# A nanobody against the phosphocarrier protein HPr

The starting nanobody covers a patch of HPr from Micrococcales where a short helix, bearing exposed hydrophobic side chains, follows a partly acidic loop. No assay stands behind what follows, and all structures and effects on binding are computed.

Target sequence: MLERRVTVAIAEGLHARPAAMFAKLAGEQSAKVTIGKVGGEQVATDSILGVMTLGAGFGDVVLLQADDEGAAEALAVLAEYLATED

Starting nanobody: QVQLVESGGGLVQAGGSLRLSCAASESIDSLDGVGWFRQAPGPEREFVATIDFGSGKTYYRNSVKGRFTISRDNAKNTVYLQMNNMKPEDTAVYYCAAETESSFFGGLSYLYWGQGTQVTVSS

In silico complex, binder last:
């Protein structure tokens, strides 16, 4: 199990359009990644509804997890998306 | 492909109840999940409630927990949002959204939206 903690730098957070873009990016990865708020339940990153349900806002810390082949690259790609200011 | 029609909106007094319906044009058995979102005057559509059809698990925005309930009726291809003890801050256009495919089945996830139904809570 590889994991990454990321502070969300997207000004509007993981709502609506950023959530849809994040879910699309996750679906393009070879490894399956989950995301959750610290202490919260992990949800699939490639589900738009799941990501929007998370309610992660600007400045929230989220935990990405994956353990499949390609996990390190998938975590890096998704973490970079979340940490990049728009 | 999937068409969603919201109904049941209207004017309700604070403390009152209203039930929204989201009728799907095709069987909801083929959907991954359905969610309710709302947009008050302003730019952002906010999450209200979702139901995951695979797990049966439901999720709620903290401000509506205990007051709102999402449910489904497969025979009517309909998802409901029961809204109790309504407050003026619940005033918004309510949209249902349905998710049809995820990358777990080799396809990109798609989210279909209804046209919205106005809910107004008088103080």
């Amino acid at each position: 199990m590889l994991e990454r903690r990321v502070t969300v730098a997207i000004a509007e957070g993981l709502h609506a359009r950023p959530a849809a873009m994040f879910a699309k990016l996750a679906g393009e990865q070879s490894a399956k990644v989950t995301i959750g708020k610290v202490g919260g339940e992990q949800v699939a990153t490639d589900s738009i509804l799941g990501v929007m349900t998370l309610g992660a806002g600007f400045g929230d810390v989220v935990l990405l997890q994956a353990d499949d082949e390609g996990a390190a690259e998938a975590l890096a790609v998704l973490a970079e998306y979340l940490a990049t200011e728009d | 492909q999937v068409q969603l029609v919201e109904s049941g909106g209207g004017l309700v007094q604070a403390g009152g109840s209203l039930r929204l319906s989201c009728a799907a044009s095709e069987s909801i058995d083929s959907l991954d999940g359905v969610g309710w979102f709302r947009q008050a005057p302003g730019p952002e559509r906010e999450f209200v409630a979702t139901i995951d059809f695979g797990s049966g698990k439901t999720y709620y925005r903290n401000s509506v927990k205990g007051r709102f309930t999402i449910s489904r009726d497969n025979a009517k291809n309909t998802v409901y949002l029961q809204m109790n003890n309504m407050k003026p801050e619940d005033t918004a256009v309510y949209y249902c959204a349905a998710e049809t495919e995820s990358s777990f089945f080799g396809g990109l996830s798609y989210l279909y939206w209804g046209q919205g139904t106005q809910v107004t809570v008088s103080s």

Numbering is sequential along each chain and follows no antibody scheme. Every replacement is in the binder, and each round is compared with the template, the best design so far.

At the start, the binder's framework residue Phe37 rests on target Leu49 and Met52, and its Phe47 on target Thr53. CDR2 reaches target Glu41 and Thr53, while CDR3 meets target Ser47, Ile48 and Leu49.

## The helix and its first turn

Round 1 tests K57H/E99I, and the predicted binding outlook is strongly negative. In the template, CDR2 Lys57 forms a salt bridge with target Glu41, while CDR3 Glu99 hydrogen-bonds to target Ser47 and the backbone of Ile48. The variant has no reliable pose. Histidine is mostly uncharged and isoleucine's side chain cannot hydrogen-bond, so either loss could be responsible.

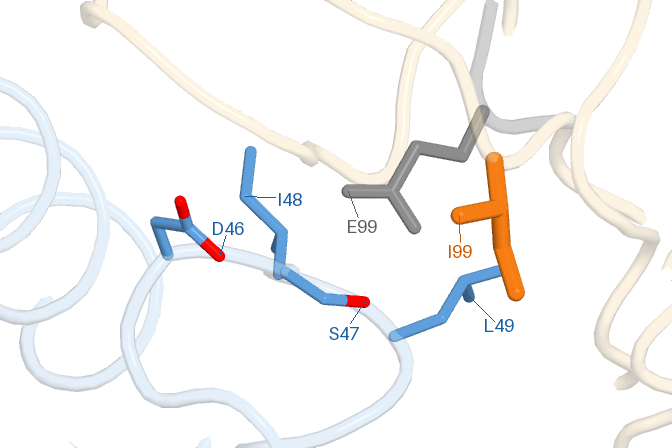
E99I overlaid on the earlier pose near target Ser47, Ile48 and Leu49, with the old side chain gray, the new one orange and target residues blue. Here and below, any dashes link polar atoms that lie close in one sampled model; a bond that most other predictions lack is treated as absent in the text.

In round 2, G33V/G35R/A97S is predicted to bind far worse than the template. Gly33 and Gly35 in CDR1 and Ala97 in CDR3 each graze target Leu49, and the model cannot place the variant with confidence. These small residues may leave room for the leucine, which a bulky, charged arginine could crowd.

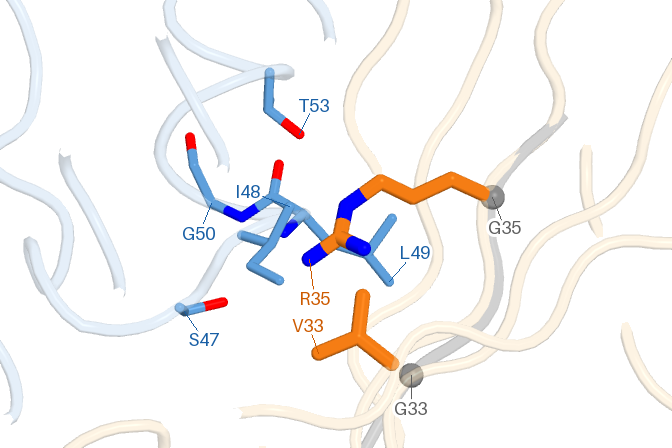
G35R and G33V overlaid on the earlier pose near target Ser47, Leu49 and Thr53.

With D32Y/F105A in round 3, the modelled interaction is about preserved. Neither CDR1 position 32 nor CDR3 position 105 holds a steady contact before or after, which fits the outcome. Elsewhere, binder Thr50 trades its hydrogen bond to target Thr53 for packing, and Glu99 gains packing on target Ile48. The starting design remains the template.

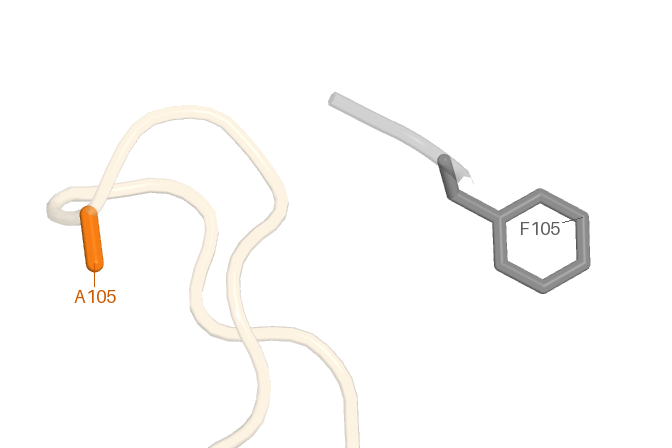
F105A, with the old binder overlaid on the new pose and no target residue near enough to draw.

Round 4, V34I/T50R/F104Y, is a predicted setback. CDR1 Val34 only brushes target Leu49, CDR2 Thr50 hydrogen-bonds to target Thr53, and CDR3 Phe104 has no stable contact. No dependable pose emerges for the variant. Arginine may be too long and too charged for the space beside the helix, though it is not tested alone.

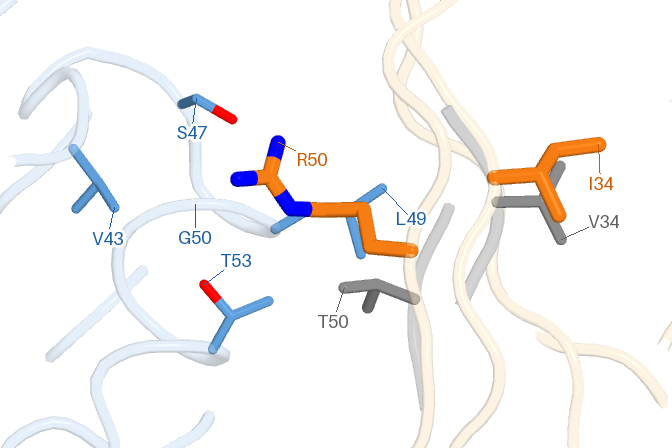
T50R and V34I near target Leu49, Gly50 and Thr53.

Round 5 brings Y59F/F104L/L111D, which is expected to bind the target far worse. CDR2 Tyr59 rests on target Thr53, CDR3 Leu111 covers target Ile48 and Leu49, and Phe104 makes no lasting contact. The variant's placement is uncertain. Phenylalanine keeps the ring at 59, so the likelier cost is putting aspartate's charge against two hydrophobic side chains.

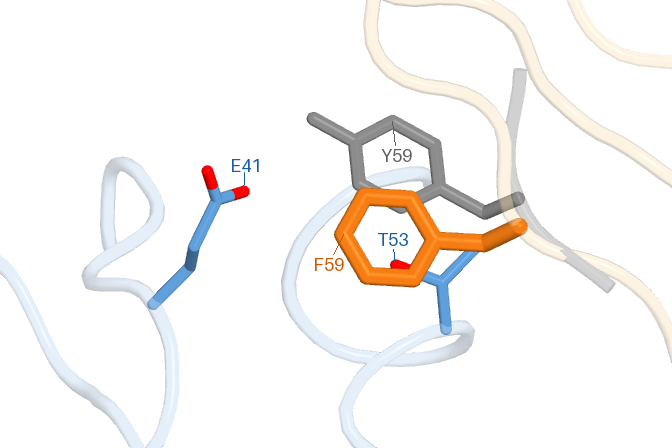
Y59F near target Glu41 and Thr53.

The round 6 variant, G33T/E99L/F104Y, is predicted to associate far less readily than the template, and yields no trustworthy pose. Of the original residues, Gly33 skims target Leu49 and Phe104 has no steady partner, whereas Glu99 both packs and hydrogen-bonds. Backbone NH groups in a helix's first turn lack partners within the helix, so a carboxylate plausibly satisfies them where leucine cannot.

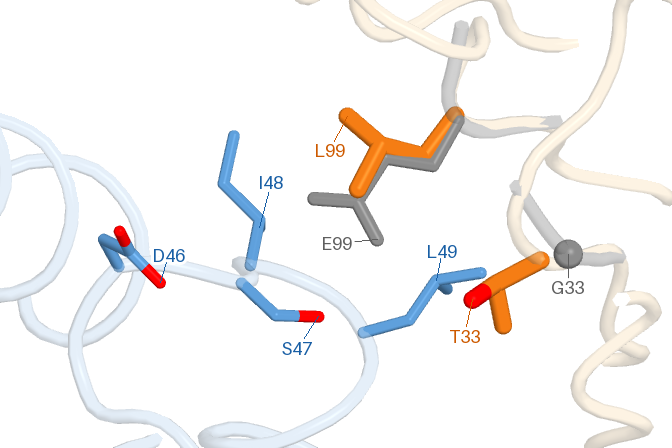
E99L and G33T overlaid on the earlier pose near target Ser47, Ile48 and Leu49.

## Where the loop meets the helix

Round 7 tests D32Y/D52F/G107E, and the predicted outlook is positive. None of the old residues has a steady contact. Now Tyr32 lies against target Ser47 and CDR2 Phe52 against target Leu49 and Gly50, while CDR3 Glu107 stays unengaged. The pose shifts, bringing binder Tyr59 onto target Glu41 and Val43 and taking Ser109 off target Ile48.

Exchanging aspartates for rings probably adds buried surface and removes negative charge near an acidic loop. D32Y made no contact in round 3, so its role seems to depend on its companions. All three replacements enter the template.

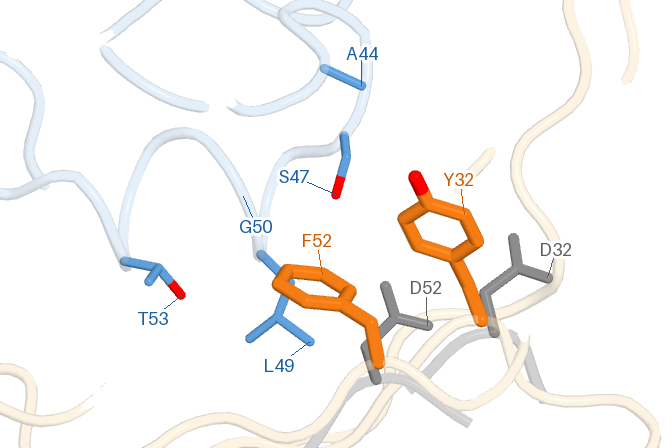
D52F and D32Y near target Ser47, Leu49 and Gly50.

In round 8, G33T/T50L/S109N is predicted to bind far better than the template. Leu50 gives up threonine's hydrogen bond to target Thr53 but keeps the packing on Leu49 and Thr53, a surface that plausibly suits a nonpolar side chain. Thr33 lightly touches target Ser47 as well as Leu49, and Asn109 brushes target Ile48, where serine had no steady contact.

The pose moves again. Binder Tyr32 gains packing and a hydrogen bond with target Asp46, Phe52 leaves target Leu49 and Gly50 for Val43, and Tyr59 leaves target Thr53. The credit cannot be divided, and all three replacements carry forward. The presence of G33T here also makes it a less likely culprit in round 6.

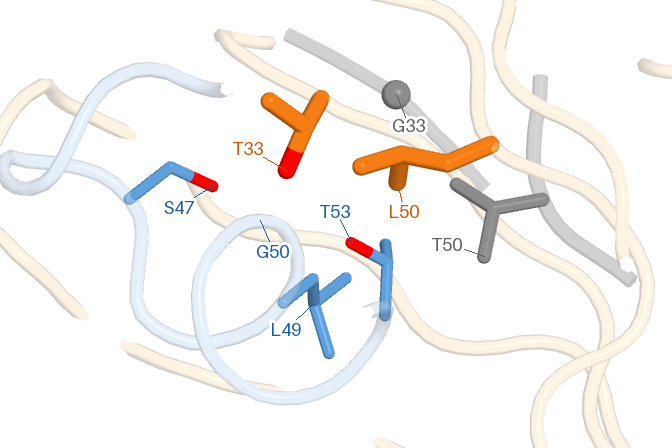
T50L and G33T near target Ser47, Leu49 and Thr53.

With Y32M/L50Y/E99L in round 9, the modelled interaction is greatly weakened, and no convincing pose remains. Methionine cannot reproduce Tyr32's hydrogen bond to target Asp46, and tyrosine may overfill Leu50's place on target Leu49 and Thr53. Leucine at 99 removes a carboxylate that now bonds to target Ser47 and the backbones of Ile48 and Leu49. Any of these could matter.

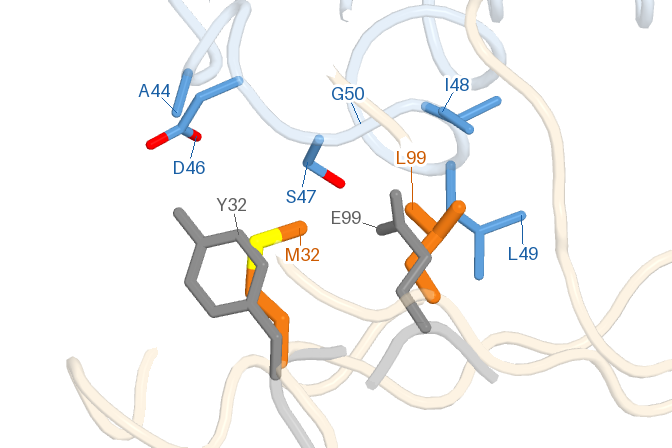
E99L and Y32M overlaid on the earlier pose near target Asp46, Ser47, Ile48 and Leu49.

Round 10, A97K/E99V/F104S, is a large predicted setback. In this template, Ala97 packs against target Leu49 and Phe104 against target Gly27 and Lys32. The variant cannot be placed reliably. Lysine would bring bulk and charge to a hydrophobic contact, serine removes a ring, and valine cannot make Glu99's hydrogen bonds.

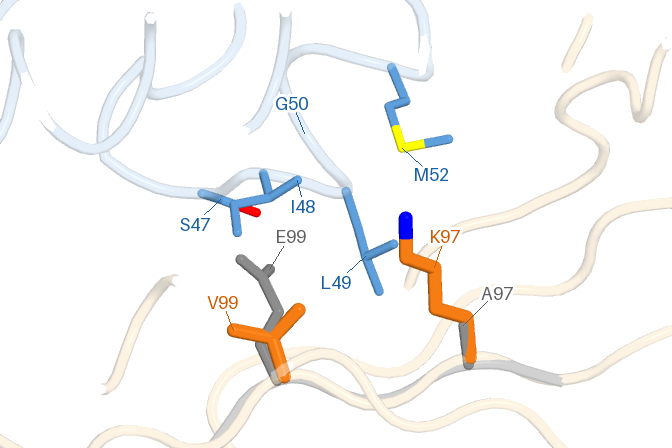
E99V and A97K overlaid on the earlier pose near target Ser47, Ile48, Leu49 and Met52.

## CDR3 and the edges of the site

Round 11 brings T100R/L108G, which is expected to bind the target far worse. Neither CDR3 position has a steady contact before or after, yet the pose shifts. Binder Tyr32 loses its hold on target Asp46 and Ser47, while Thr33 gains packing on target Leu49 and Asn109 bonds to the backbone of target Asp46. The effect looks indirect, perhaps through a change in loop shape.

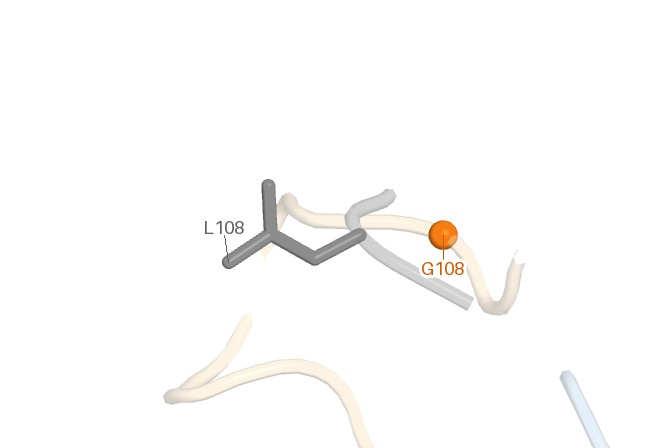
L108G, with no target residue near enough to draw.

The round 12 variant, E101R/Y110T, is predicted to associate more readily than the template. CDR3 Glu101 has no steady contact, but Arg101 forms a salt bridge with target Asp46, a charge match that plausibly drives the gain. Position 110 is unengaged as either residue, though a contribution cannot be excluded.

Elsewhere in CDR3, Phe105 meets target Glu28, Leu108 meets target Lys24, and Asn109 bonds to the backbone of target Asp46. Binder Ser102 and Ser103 lose contacts with target Asp46, and Ser103 also with Ala23. Both replacements join the template.

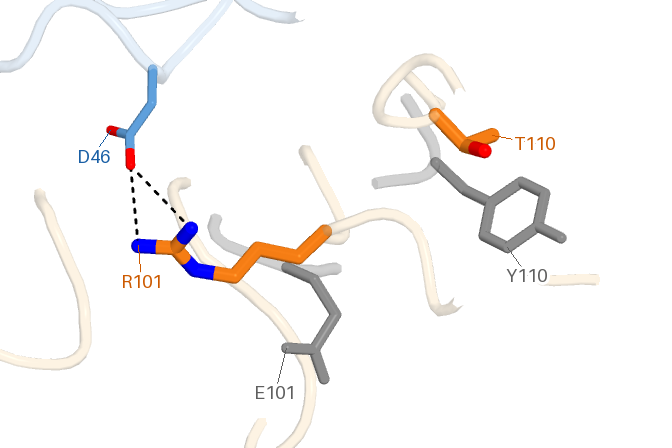
E101R and Y110T, shown with target Asp46.

Round 13 tests Y59S/E99Q/E107Q, and the predicted outlook is strongly negative, with no credible pose. Serine is too short to copy Tyr59, which packs on target Glu41 and Val43 and bonds to the backbone of Gln42. Glu107 only grazes target Lys24. Glutamine keeps Glu99's size but lacks its charge and second acceptor oxygen, which may matter at the helix start, although the loss of Tyr59 could also explain the result.

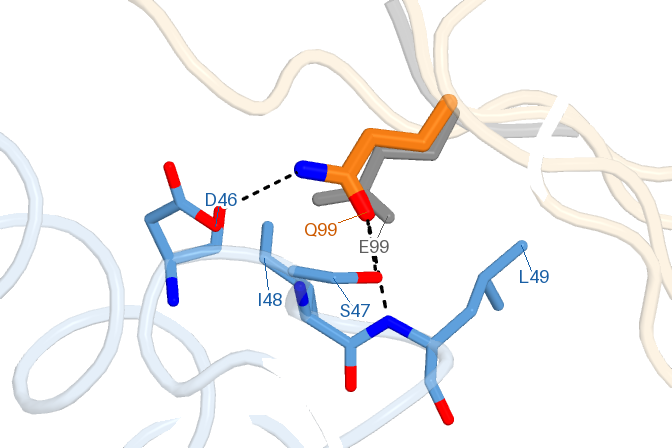
E99Q near target Asp46, Ser47, Ile48 and Leu49.

In round 14, F105A/G106D/L108G is predicted to bind about as well as the template, which stays unchanged. Ala105 loses phenylalanine's contact with target Glu28. Gly108 merely brushes target Lys24, where leucine packed on Ala20, Met21 and Lys24. Asp106 grazes target Lys24, whereas glycine grazed both it and Glu28.

Packing on this neighbouring helix appears dispensable, unless the new aspartate compensates. Tolerance of L108G also points toward T100R as the problem in round 11, though the templates differ.

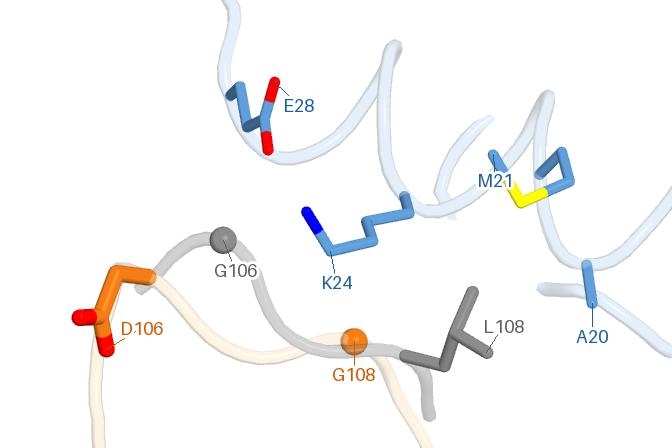
L108G and G106D near target Ala20, Met21, Lys24 and Glu28.

## The loop and the hydrophobic core of the interface

With F52L/K57H/A98Y in round 15, the modelled interaction is greatly weakened. Phe52 spans target Val43, Ala44 and Ser47, but Leu52 keeps no steady contact. Position 57 exchanges a faint touch on target Gln42 for one on Glu41, and CDR3 position 98 skims target Leu49 as either residue. Losing the broad ring is the most visible explanation, although tyrosine's bulk at 98 could also disturb the binder.

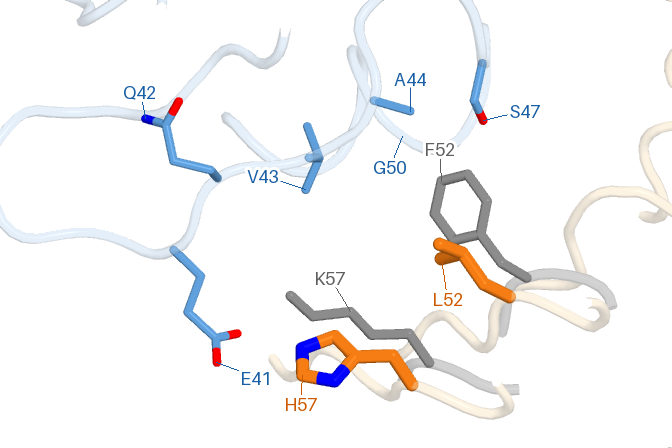
F52L and K57H near target Glu41, Val43, Ala44 and Ser47.

Round 16, G35S/F52Y/L111Q, is a large predicted setback. Tyr52 gains a hydrogen bond to the backbone of target Ala44 and still packs there, but loses Val43 and Ser47. Gln111 keeps target Leu49 but loses Ile48. Ser35 grazes target Leu49 as glycine did, while binder Phe37 loses target Leu49 and Met52. One new hydrogen bond apparently cannot repay so much lost packing.

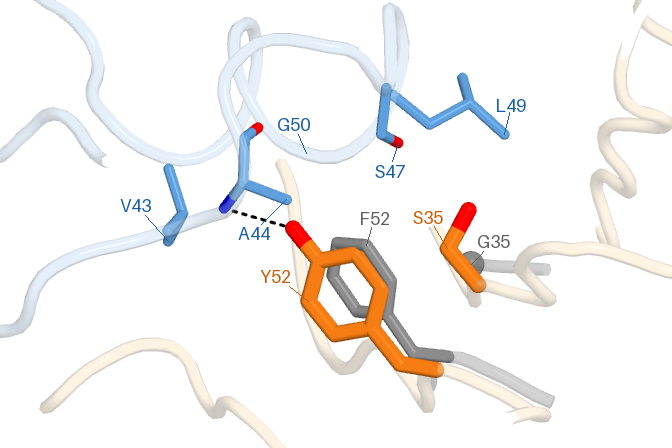
F52Y and G35S near target Val43, Ala44, Ser47 and Leu49.

## The whole interface

The best design overall comes from round 12 and carries D32Y/G33T/T50L/D52F/E101R/G107E/S109N/Y110T. It has a confidently modelled interface and is predicted to bind far better than the start.

Final nanobody: QVQLVESGGGLVQAGGSLRLSCAASESIDSLYTVGWFRQAPGPEREFVALIFFGSGKTYYRNSVKGRFTISRDNAKNTVYLQMNNMKPEDTAVYYCAAETRSSFFGELNTLYWGQGTQVTVSS

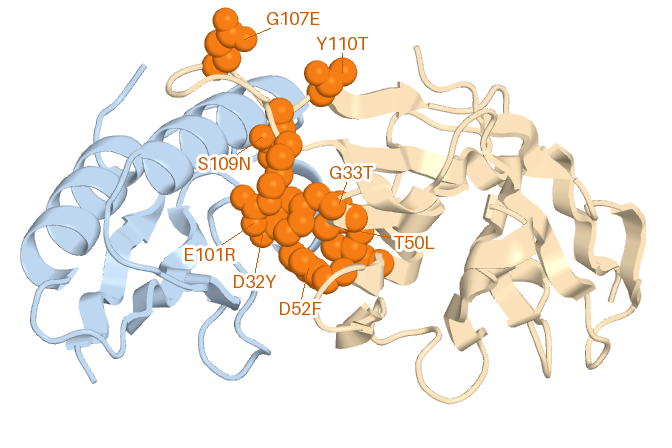
The final complex, with the target pale blue, the binder pale orange and side chains that differ from the start as orange spheres.

The predictions favor nonpolar cover for target Ile48, Leu49, Met52 and Thr53, supplied by binder Phe37, Phe47, Leu50, Ala97 and Leu111. They also favor glutamate at binder position 99, facing target Ser47 and the exposed backbone of the helix start. Every variant that replaces it fares far worse in the models, though always alongside other changes.

Along the target loop, the preferred side chains are phenylalanine at binder position 52 over Val43 and Ala44, and tyrosine at 59 against Glu41 to Val43. Target Asp46 is best served by a hydrogen bond from binder Tyr32 and a positive charge at 101, with Asn109 reaching its backbone. Binder positions 105 to 108 appear more forgiving.

The models argue against long or charged side chains around target Leu49 at binder positions 35, 50 and 97, against polar residues at 111, and against trading broad packing for an isolated hydrogen bond.